A methionine, lodged in a loop between two cysteines, marked one side of the site examined here on an archaeal DUF5679 domain-containing protein. The binder was an antibody Fv, numbered sequentially along each chain. All structures and binding effects below are model predictions, and experiments might show otherwise.

Target sequence: MPTARCMKCRTQVEIKDPEEVILKNGLKSLKGVCPNCGTKVSRILGKASEEEIKAKQAEQESEEKEAA

Starting design: VH: EVQLVQSGAEVKKPGESLNISCKASGYTFTDNDFAWVRQLPGKGLEWMGIIDPEDSETRYSPSFQGQVTISADKSISTAYLQWRSLKASDSAVYYCARLDYLTNAFDLWGRGTLVTVSS VL: QSVLTQPPSVSGAPGQRVTISCAGSSSNSIDGGPVYWYQQLPGTAPKLLIYGDEFRESGVPDRFSGSKSGTSASLAITGLQAEDEADYYCQSADEDNGYNGVFGTGTKVTVL

The predicted pose of the binder on its target:
């Protein structure tokens, strides 16, 4: 199980309710919450694939058009 | 567009109260913690405190504990920094910044609010 | 109590490499958590350059790089350009606050 540092608890925790996201610079992050205090936490997983980046860019462009 | 819009410059006298604001737009305000950073004239950046806008849990730097109040109103996506009684030494630029929990970095900053307290 | 010490200034000619150190105190915030770097151009708000010790924010040129060893972190700027003349701050977690609350003392980069 991937872990992340919880800054509130000052320790590595197992990420609760994990979800992968793609950052603007093409890195992939696993986001979730600290099981002890509920603070949002994350861990960098590495580079996203070109296909994952393209899918994310298309999704983000659609969201921006709807928000406008 | 994703941005933080800070309230305008303030000119105050010692002993007066002040409430400055930072309004978030273009993202879900409650997704990330929100911080205030002070910069005294000609000096570096000083972290003042941070708030989780979802439940208003607030943490202060020891240097600022009891000196200011940080709050948020999630219904209007706005964070606040408040003084009950300003001092001349409070003259500074105050920045608001979003803590991006995906990177744990301050990735989005307001342009700053200049506060001038005449002595 | 926690202080991240940076040199007050560094300088280099265009095209050269400069490095900025960021040294933690005995509270060891650099050793225990990630280091971040910010650029502040004159009269502007800070801008994120590096997060998690070494990862560049989107849009930051690859001539900026971060590293960490023990209680010390470093930002390197290669191919120095006039536009790099700014103040640079490292940042790390404050042990007592549990968040990224400690900024370094700041370094002015001068391009000769």
């Amino acid at each position: 199980m991937p872990t992340a540092r919880c800054m509130k608890c000052r320790t590595q925790v197992e990420i609760k309710d994990p979800e992968e996201v793609i950052l603007k610079n093409g890195l992939k992050s696993l986001k979730g919450v600290c099981p002890n205090c509920g603070t949002k936490v994350s861990r960098i997983l590495g580079k996203a694939s070109e296909e994952e980046i393209k899918a994310k860019q298309a999704e983000q462009e659609s969201e921006e058009k709807e928000a406008a | 567009e994703v941005q933080l819009v800070q309230s305008g410059a303030e000119v105050k006298k010692p002993g007066e109260s002040l409430n400055i604001s930072c309004k978030a737009s273009g993202y879900t305000f409650t997704d990330n913690d929100f911080a205030w950073v002070r910069q005294l004239p000609g000096k570096g950046l000083e972290w003042m405190g941070i708030i989780d806008p979802e439940d208003s849990e607030t943490r202060y730097s020891p240097s600022f504990q009891g000196q200011v109040t940080i709050s948020a109103d999630k219904s209007i996506s706005t964070a606040y920094l408040q003084w009950r009684s300003l001092k001349a030494s409070d003259s500074a630029v105050y920045y608001c910044a979003r803590l991006d929990y995906l990177t744990n970095a301050f990735d989005l900053w307001g342009r700053g609010t200049l506060v001038t307290v005449s002595s | 109590q926690s202080v991240l010490t940076q040199p007050p200034s560094v300088s280099g000619a265009p095209g050269q490499r400069v490095t900025i150190s960021c040294a933690g105190s005995s509270s060891n915030s650099i050793d225990g958590g990630p280091v971040y770097w910010y650029q502040q151009l004159p009269g502007t708000a800070p801008k994120l350059l590096i997060y998690g010790d070494e990862f560049r924010e989107s849009g930051v040129p690859d001539r900026f790089s971060g590293s960490k060893s023990g209680t010390s972190a470093s930002l390197a700027i290669t191919g120095l350009q006039a536009e790099d003349e700014a103040d640079y701050y490292c940042q790390s977690a404050d042990e007592d606050n549990g968040y990224n609350g400690v900024f370094g003392t700041g370094t002015k980069v001068t391009v000769l």

At the outset, heavy Tyr101 and Leu102 in CDR-H3 hydrogen-bonded through the backbone to target Ser42, on a strand. The light chain met the target around Asn25 and Leu27, and also at Met7 and Arg10.

Step 1 combined heavy Asp31Tyr with light Gly98Pro. Asp31 had a backbone hydrogen bond to target Lys40, while Gly98 grazed target Met7, Lys8 and Arg10. Adding these swaps was predicted to leave binding about the same. Tyr31 only brushed Lys40 and Pro98 stayed peripheral, though heavy Asn104 reached Met7. The starting design remained the current lead.

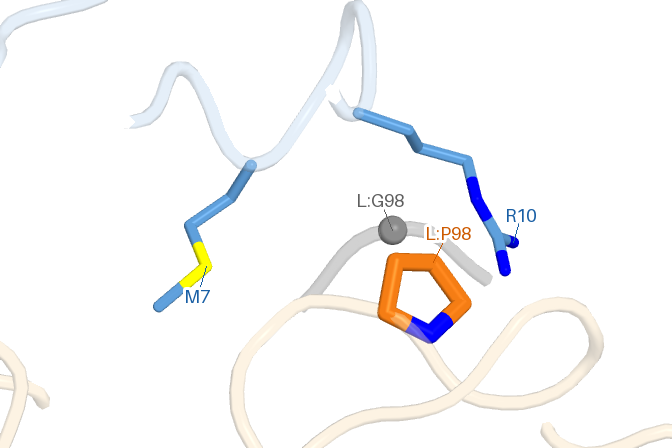
Light Gly98Pro near target Met7 and Arg10, with old side chain gray, new orange and target residues blue. The close-ups each come from a single predicted structure, whose polar contacts are dashed; the text follows the consensus of the predictions, so the two can differ.

Step 2 paired heavy Leu102Tyr with light Gly32Ser. Leu102 lay against target Val21, Leu23 and Lys31; Gly32 had no stable contact. As a result of the pair, predicted affinity was lost. The variant could not be placed reliably, so crowding by the tyrosine ring is only a possibility.

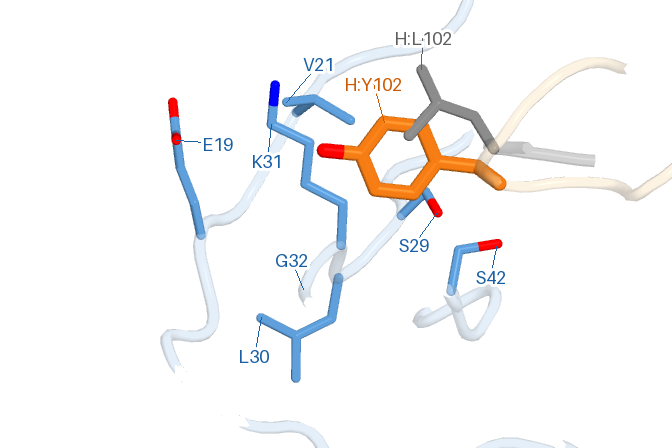
Heavy Leu102Tyr, overlaid on the earlier pose, near target Val21, Lys31 and Ser42.

Step 3 tried heavy Leu102Phe with light Tyr51Lys. The latter framework tyrosine hydrogen-bonded to target Asn25 and leaned on Leu27. The computed verdict was reduced binding. No dependable pose emerged; either a bulkier residue 102 or a charge beside Leu27 could have been responsible.

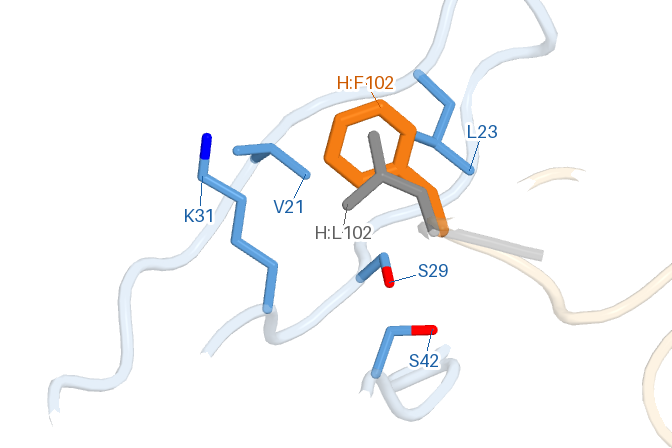
Heavy Leu102Phe beside target Val21, Leu23 and Lys31.

Step 4 introduced light Ile30Gly and Asp31Ala in CDR-L1, where neither original residue steadily touched the target. Adding them was expected to make binding tighter. The new residues made no lasting contact either, so contacts do not explain the gain. This variant became the current lead.

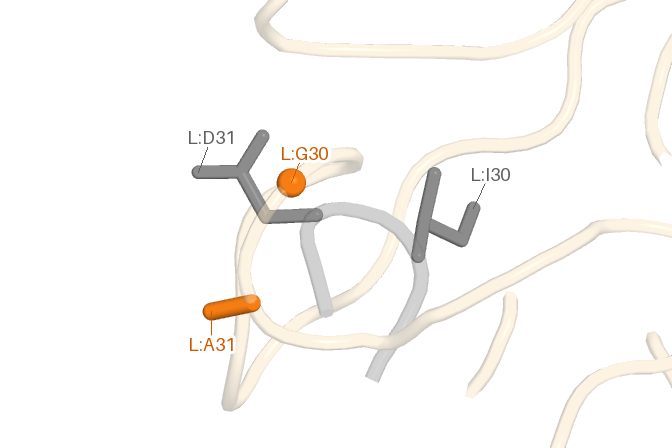
Light Ile30Gly and Asp31Ala, with the old binder overlaid on the new pose and no target residue close enough to draw.

Step 5 was heavy Tyr101Gln alone. The tyrosine rested against target Lys31 and Lys40. As a result of this swap, much predicted affinity was lost. The pose became uncertain, suggesting that the ring, a broad surface for the lysines' aliphatic stems, helped anchor CDR-H3.

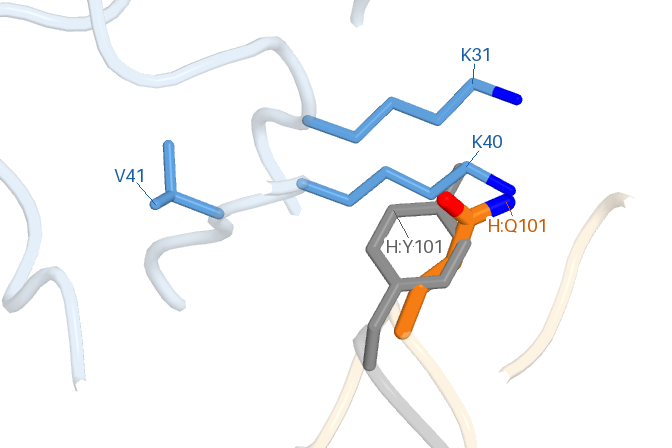
Heavy Tyr101Gln near target Lys31, Lys40 and Val41.

Step 6 joined heavy Leu102Asn to light Ala93Leu. In the current lead, Leu102 kept its earlier contacts and also had a backbone bond to target Ser29, while Ala93 touched target Met7. The modelled verdict was sharply reduced binding. Without a trustworthy pose, a polar amide on a hydrophobic patch and crowding at Met7 both remained plausible causes.

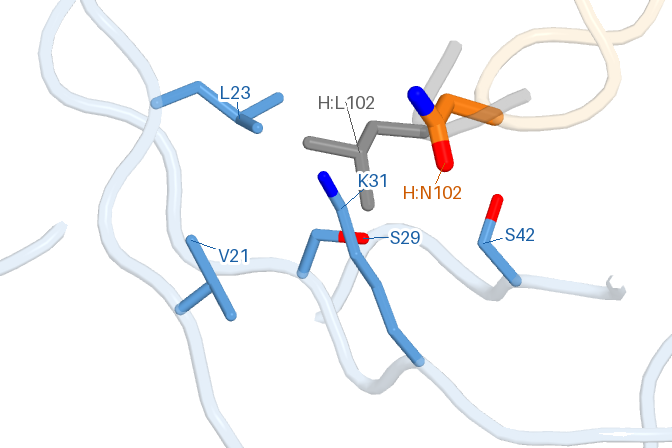
Heavy Leu102Asn beside target Val21, Leu23 and Lys31.

Step 7 made heavy Asp33Trp, at a CDR-H1 position with no consistent target contact. Adding it was predicted to tighten binding. The indole settled against target Met7 and Lys8, and heavy Leu99 also met Met7, although heavy Asp31's bond to target Lys40 gave way to packing and Leu102 left target Val21. Burial of the methionine probably outweighed those losses. The swap was carried forward.

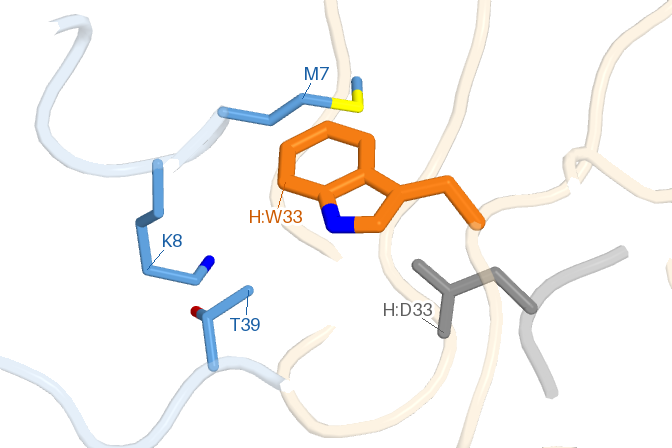
Heavy Asp33Trp with target Met7, Lys8 and Thr39.

Step 8 combined heavy Tyr101Asp and light Gly98Asp. Tyr101 then covered target Lys31, Lys40 and Val41, while Gly98 skimmed target Arg5. As a result of these swaps, computed affinity fell steeply. Asp101 formed a salt bridge with Lys40, and Asp98 with Arg5 and target Arg10. Charge pairing apparently could not replace the ring's packing, consistent with step 5.

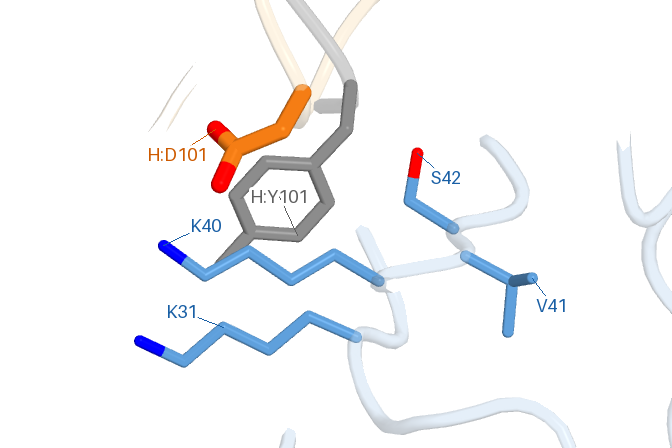
Heavy Tyr101Asp among target Lys31, Lys40, Val41 and Ser42.

Step 9 tested heavy Trp33His with light Glu95Phe. Trp33 covered target Met7 and Lys8, and Glu95 had a backbone bond to target Arg5. The predicted verdict was reduced binding. His33 merely grazed target Thr39 and Phe95 held no contact, so either loss might have mattered.

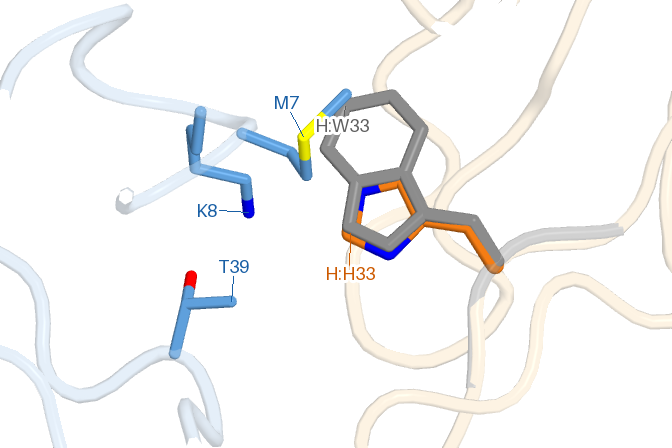
Heavy Trp33His near target Met7, Lys8 and Thr39.

Step 10 paired light Phe55Leu with light Gly98Val. Phe55, in CDR-L2, spanned target Leu27 and Ile44, while Gly98 lay just within reach of target Arg5. Adding both was expected to weaken binding. Leu55 kept only Leu27 and Val98 remained marginal, hinting that a ring was needed to bridge the hydrophobic patch.

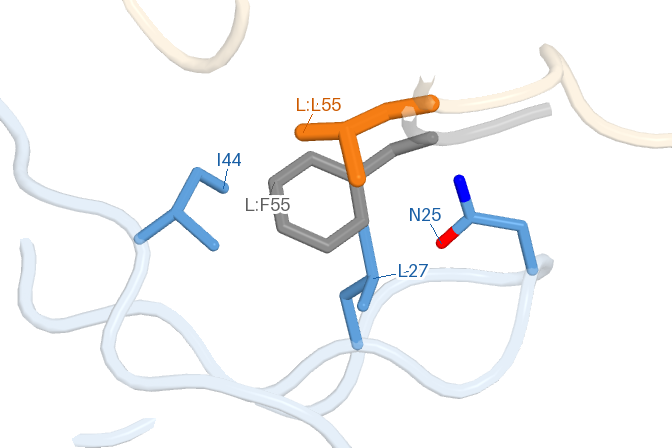
Light Phe55Leu near target Asn25, Leu27 and Ile44.

Step 11 was heavy Glu57Asp, shortening a CDR-H2 residue salt-bridged to target Lys8. Predicted affinity was neither appreciably gained nor lost. Asp57 kept the bridge and lay against the lysine, so charge seemed to matter more than length. The current lead stood.

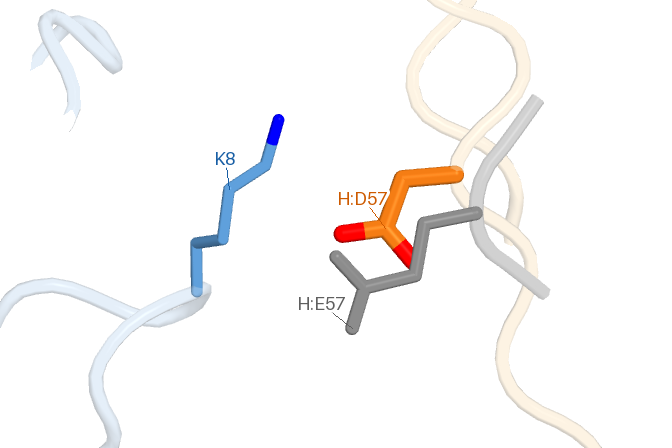
Heavy Glu57Asp beside target Lys8.

Step 12 brought together heavy Thr103Ile and light Phe55Tyr. Thr103 lightly touched target Leu23 and Ser42, and Phe55 sat on target Leu27 and Ile44. The computed verdict was improved binding. Tyr55 kept those partners, Ile103 additionally brushed Ile44, and heavy Leu102 regained its backbone bond to target Ser29. CDR-H3 may have seated better, and both swaps entered the current lead.

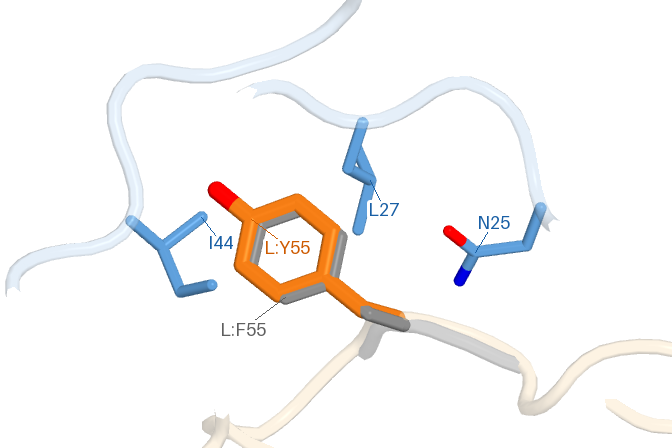
Light Phe55Tyr near target Asn25, Leu27 and Ile44.

Step 13 revisited heavy Leu102Phe, now with light Tyr51Leu. Leu102 contacted target Leu23 and Lys31, while Tyr51 bonded to target Asn25 and covered Leu27 and Ile44. Adding these swaps was predicted to make binding much weaker. Phe102 kept its backbone bonds and reached target Val21, but both Leu51 and light Arg56 lacked the earlier bonds to Asn25. Releasing that loop may have been costly, though the swaps were never separated.

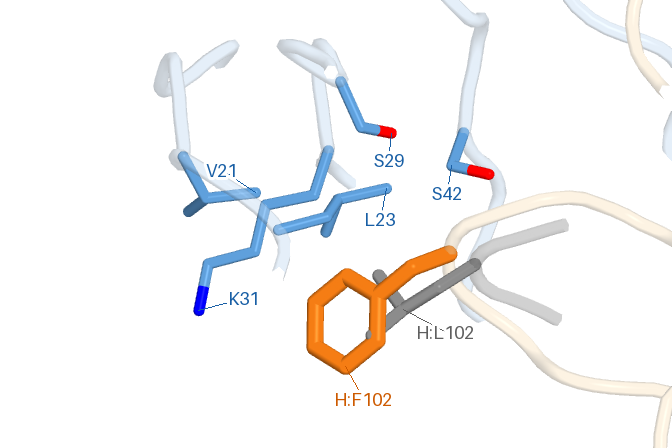
Heavy Leu102Phe among target Val21, Leu23, Ser29, Lys31 and Ser42.

Step 14 combined heavy Trp33Phe and heavy Ile103Leu. Trp33 lay on target Met7 and Lys8; Ile103 skirted target Leu23, Ser42 and Ile44. As a result of the pair, modelled affinity was lost. Phe33 held Met7 but traded Lys8 for target Thr39, Leu103 grazed only Leu23, and heavy Leu102's bond to target Ser29 disappeared. Shape, beyond hydrophobicity, probably counted at one or both positions.

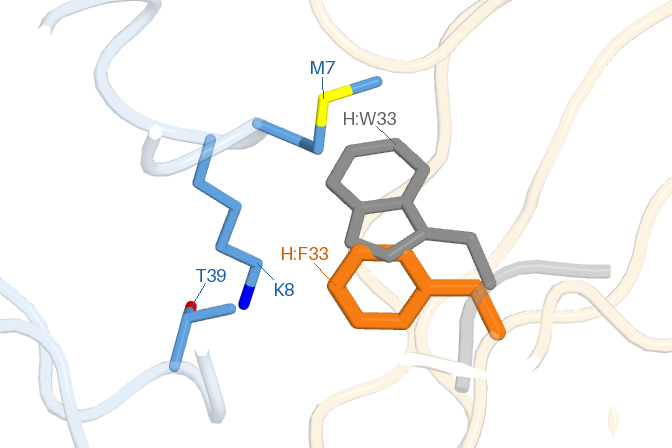
Heavy Trp33Phe with target Met7, Lys8 and Thr39.

Step 15 was the reversion light Tyr55Phe, at the ring covering target Leu27 and Ile44. The predicted verdict was essentially unchanged binding. Phe55 kept both contacts, so the hydroxyl appeared dispensable, pointing to heavy Ile103 as the likelier source of the gain in step 12. The current lead retained Tyr55.

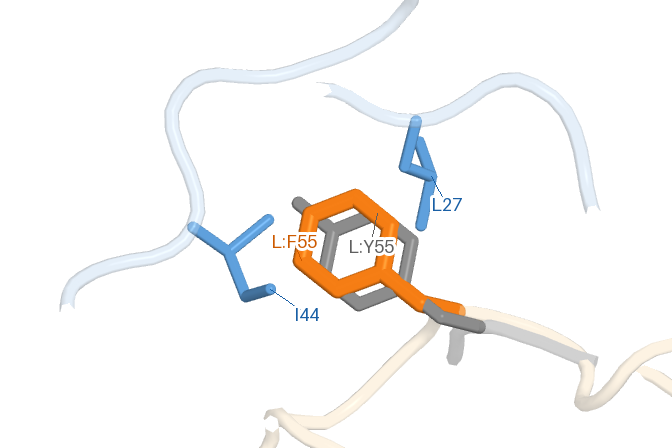
Light Tyr55Phe against target Leu27 and Ile44.

Step 16 paired heavy Glu57Asp with light Glu95Asp. Glu57 was salt-bridged to target Lys8, and Glu95 had its backbone bond to target Arg5. Adding both was expected to make little difference to binding. The bridge survived while Asp95 lost steady contact, suggesting that the Arg5 bond contributed little. Neither swap was kept.

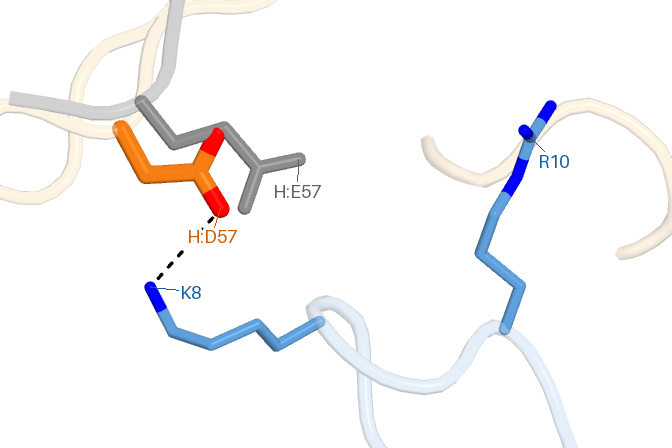
Heavy Glu57Asp near target Lys8 and Arg10.

Step 17 made heavy Arg59Ile and heavy Leu99Tyr. Arg59 hydrogen-bonded to the backbone of target Met7 and Lys8, despite lying against the like-charged target Arg10, and Leu99 touched Met7. As a result of these swaps, predicted affinity was lost. Both new residues contacted Met7, but isoleucine could not supply the arginine's hydrogen bonds, which may have outweighed relief from repulsion.

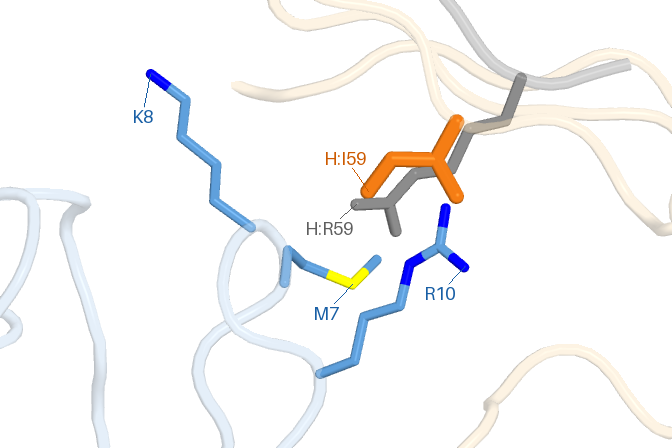
Heavy Arg59Ile near target Met7, Lys8 and Arg10.

The best design overall was that of step 12, carrying heavy Asp33Trp and Thr103Ile with light Ile30Gly, Asp31Ala and Phe55Tyr. Its predicted binding was far better than the starting design's, with moderate confidence in the interface.

Final design: VH: EVQLVQSGAEVKKPGESLNISCKASGYTFTDNWFAWVRQLPGKGLEWMGIIDPEDSETRYSPSFQGQVTISADKSISTAYLQWRSLKASDSAVYYCARLDYLINAFDLWGRGTLVTVSS VL: QSVLTQPPSVSGAPGQRVTISCAGSSSNSGAGGPVYWYQQLPGTAPKLLIYGDEYRESGVPDRFSGSKSGTSASLAITGLQAEDEADYYCQSADEDNGYNGVFGTGTKVTVL

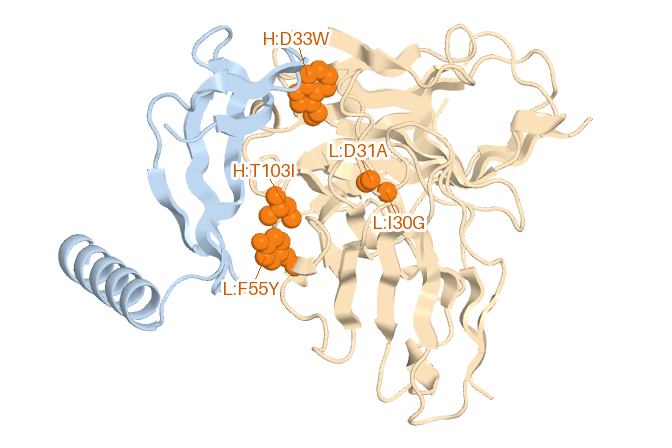
The whole final complex, target pale blue and binder pale orange, with side chains that differ from the start as orange spheres.

For this target, the predictions favored a large aromatic at heavy 33, tryptophan among those tried, over target Met7 and Lys8. Around it they retained acidic heavy residues 52, 55 and 57 facing Lys8, and heavy Arg59 bonding to that loop's backbone. In CDR-H3 they favored Tyr101 against target Lys40 and Val41, Leu102 against target Leu23 and Lys31, backbone bonds from both to target Ser42, and probably isoleucine at 103. On the light chain they favored Tyr51 bonding to target Asn25, and either phenylalanine or tyrosine at 55 over target Leu27 and Ile44. They argued against trading the heavy Tyr101 ring for a polar or acidic group, even one forming a salt bridge. More tentatively, since these swaps came in pairs, they also argued against replacing heavy Leu102, heavy Arg59 or light Tyr51, or shrinking heavy Trp33.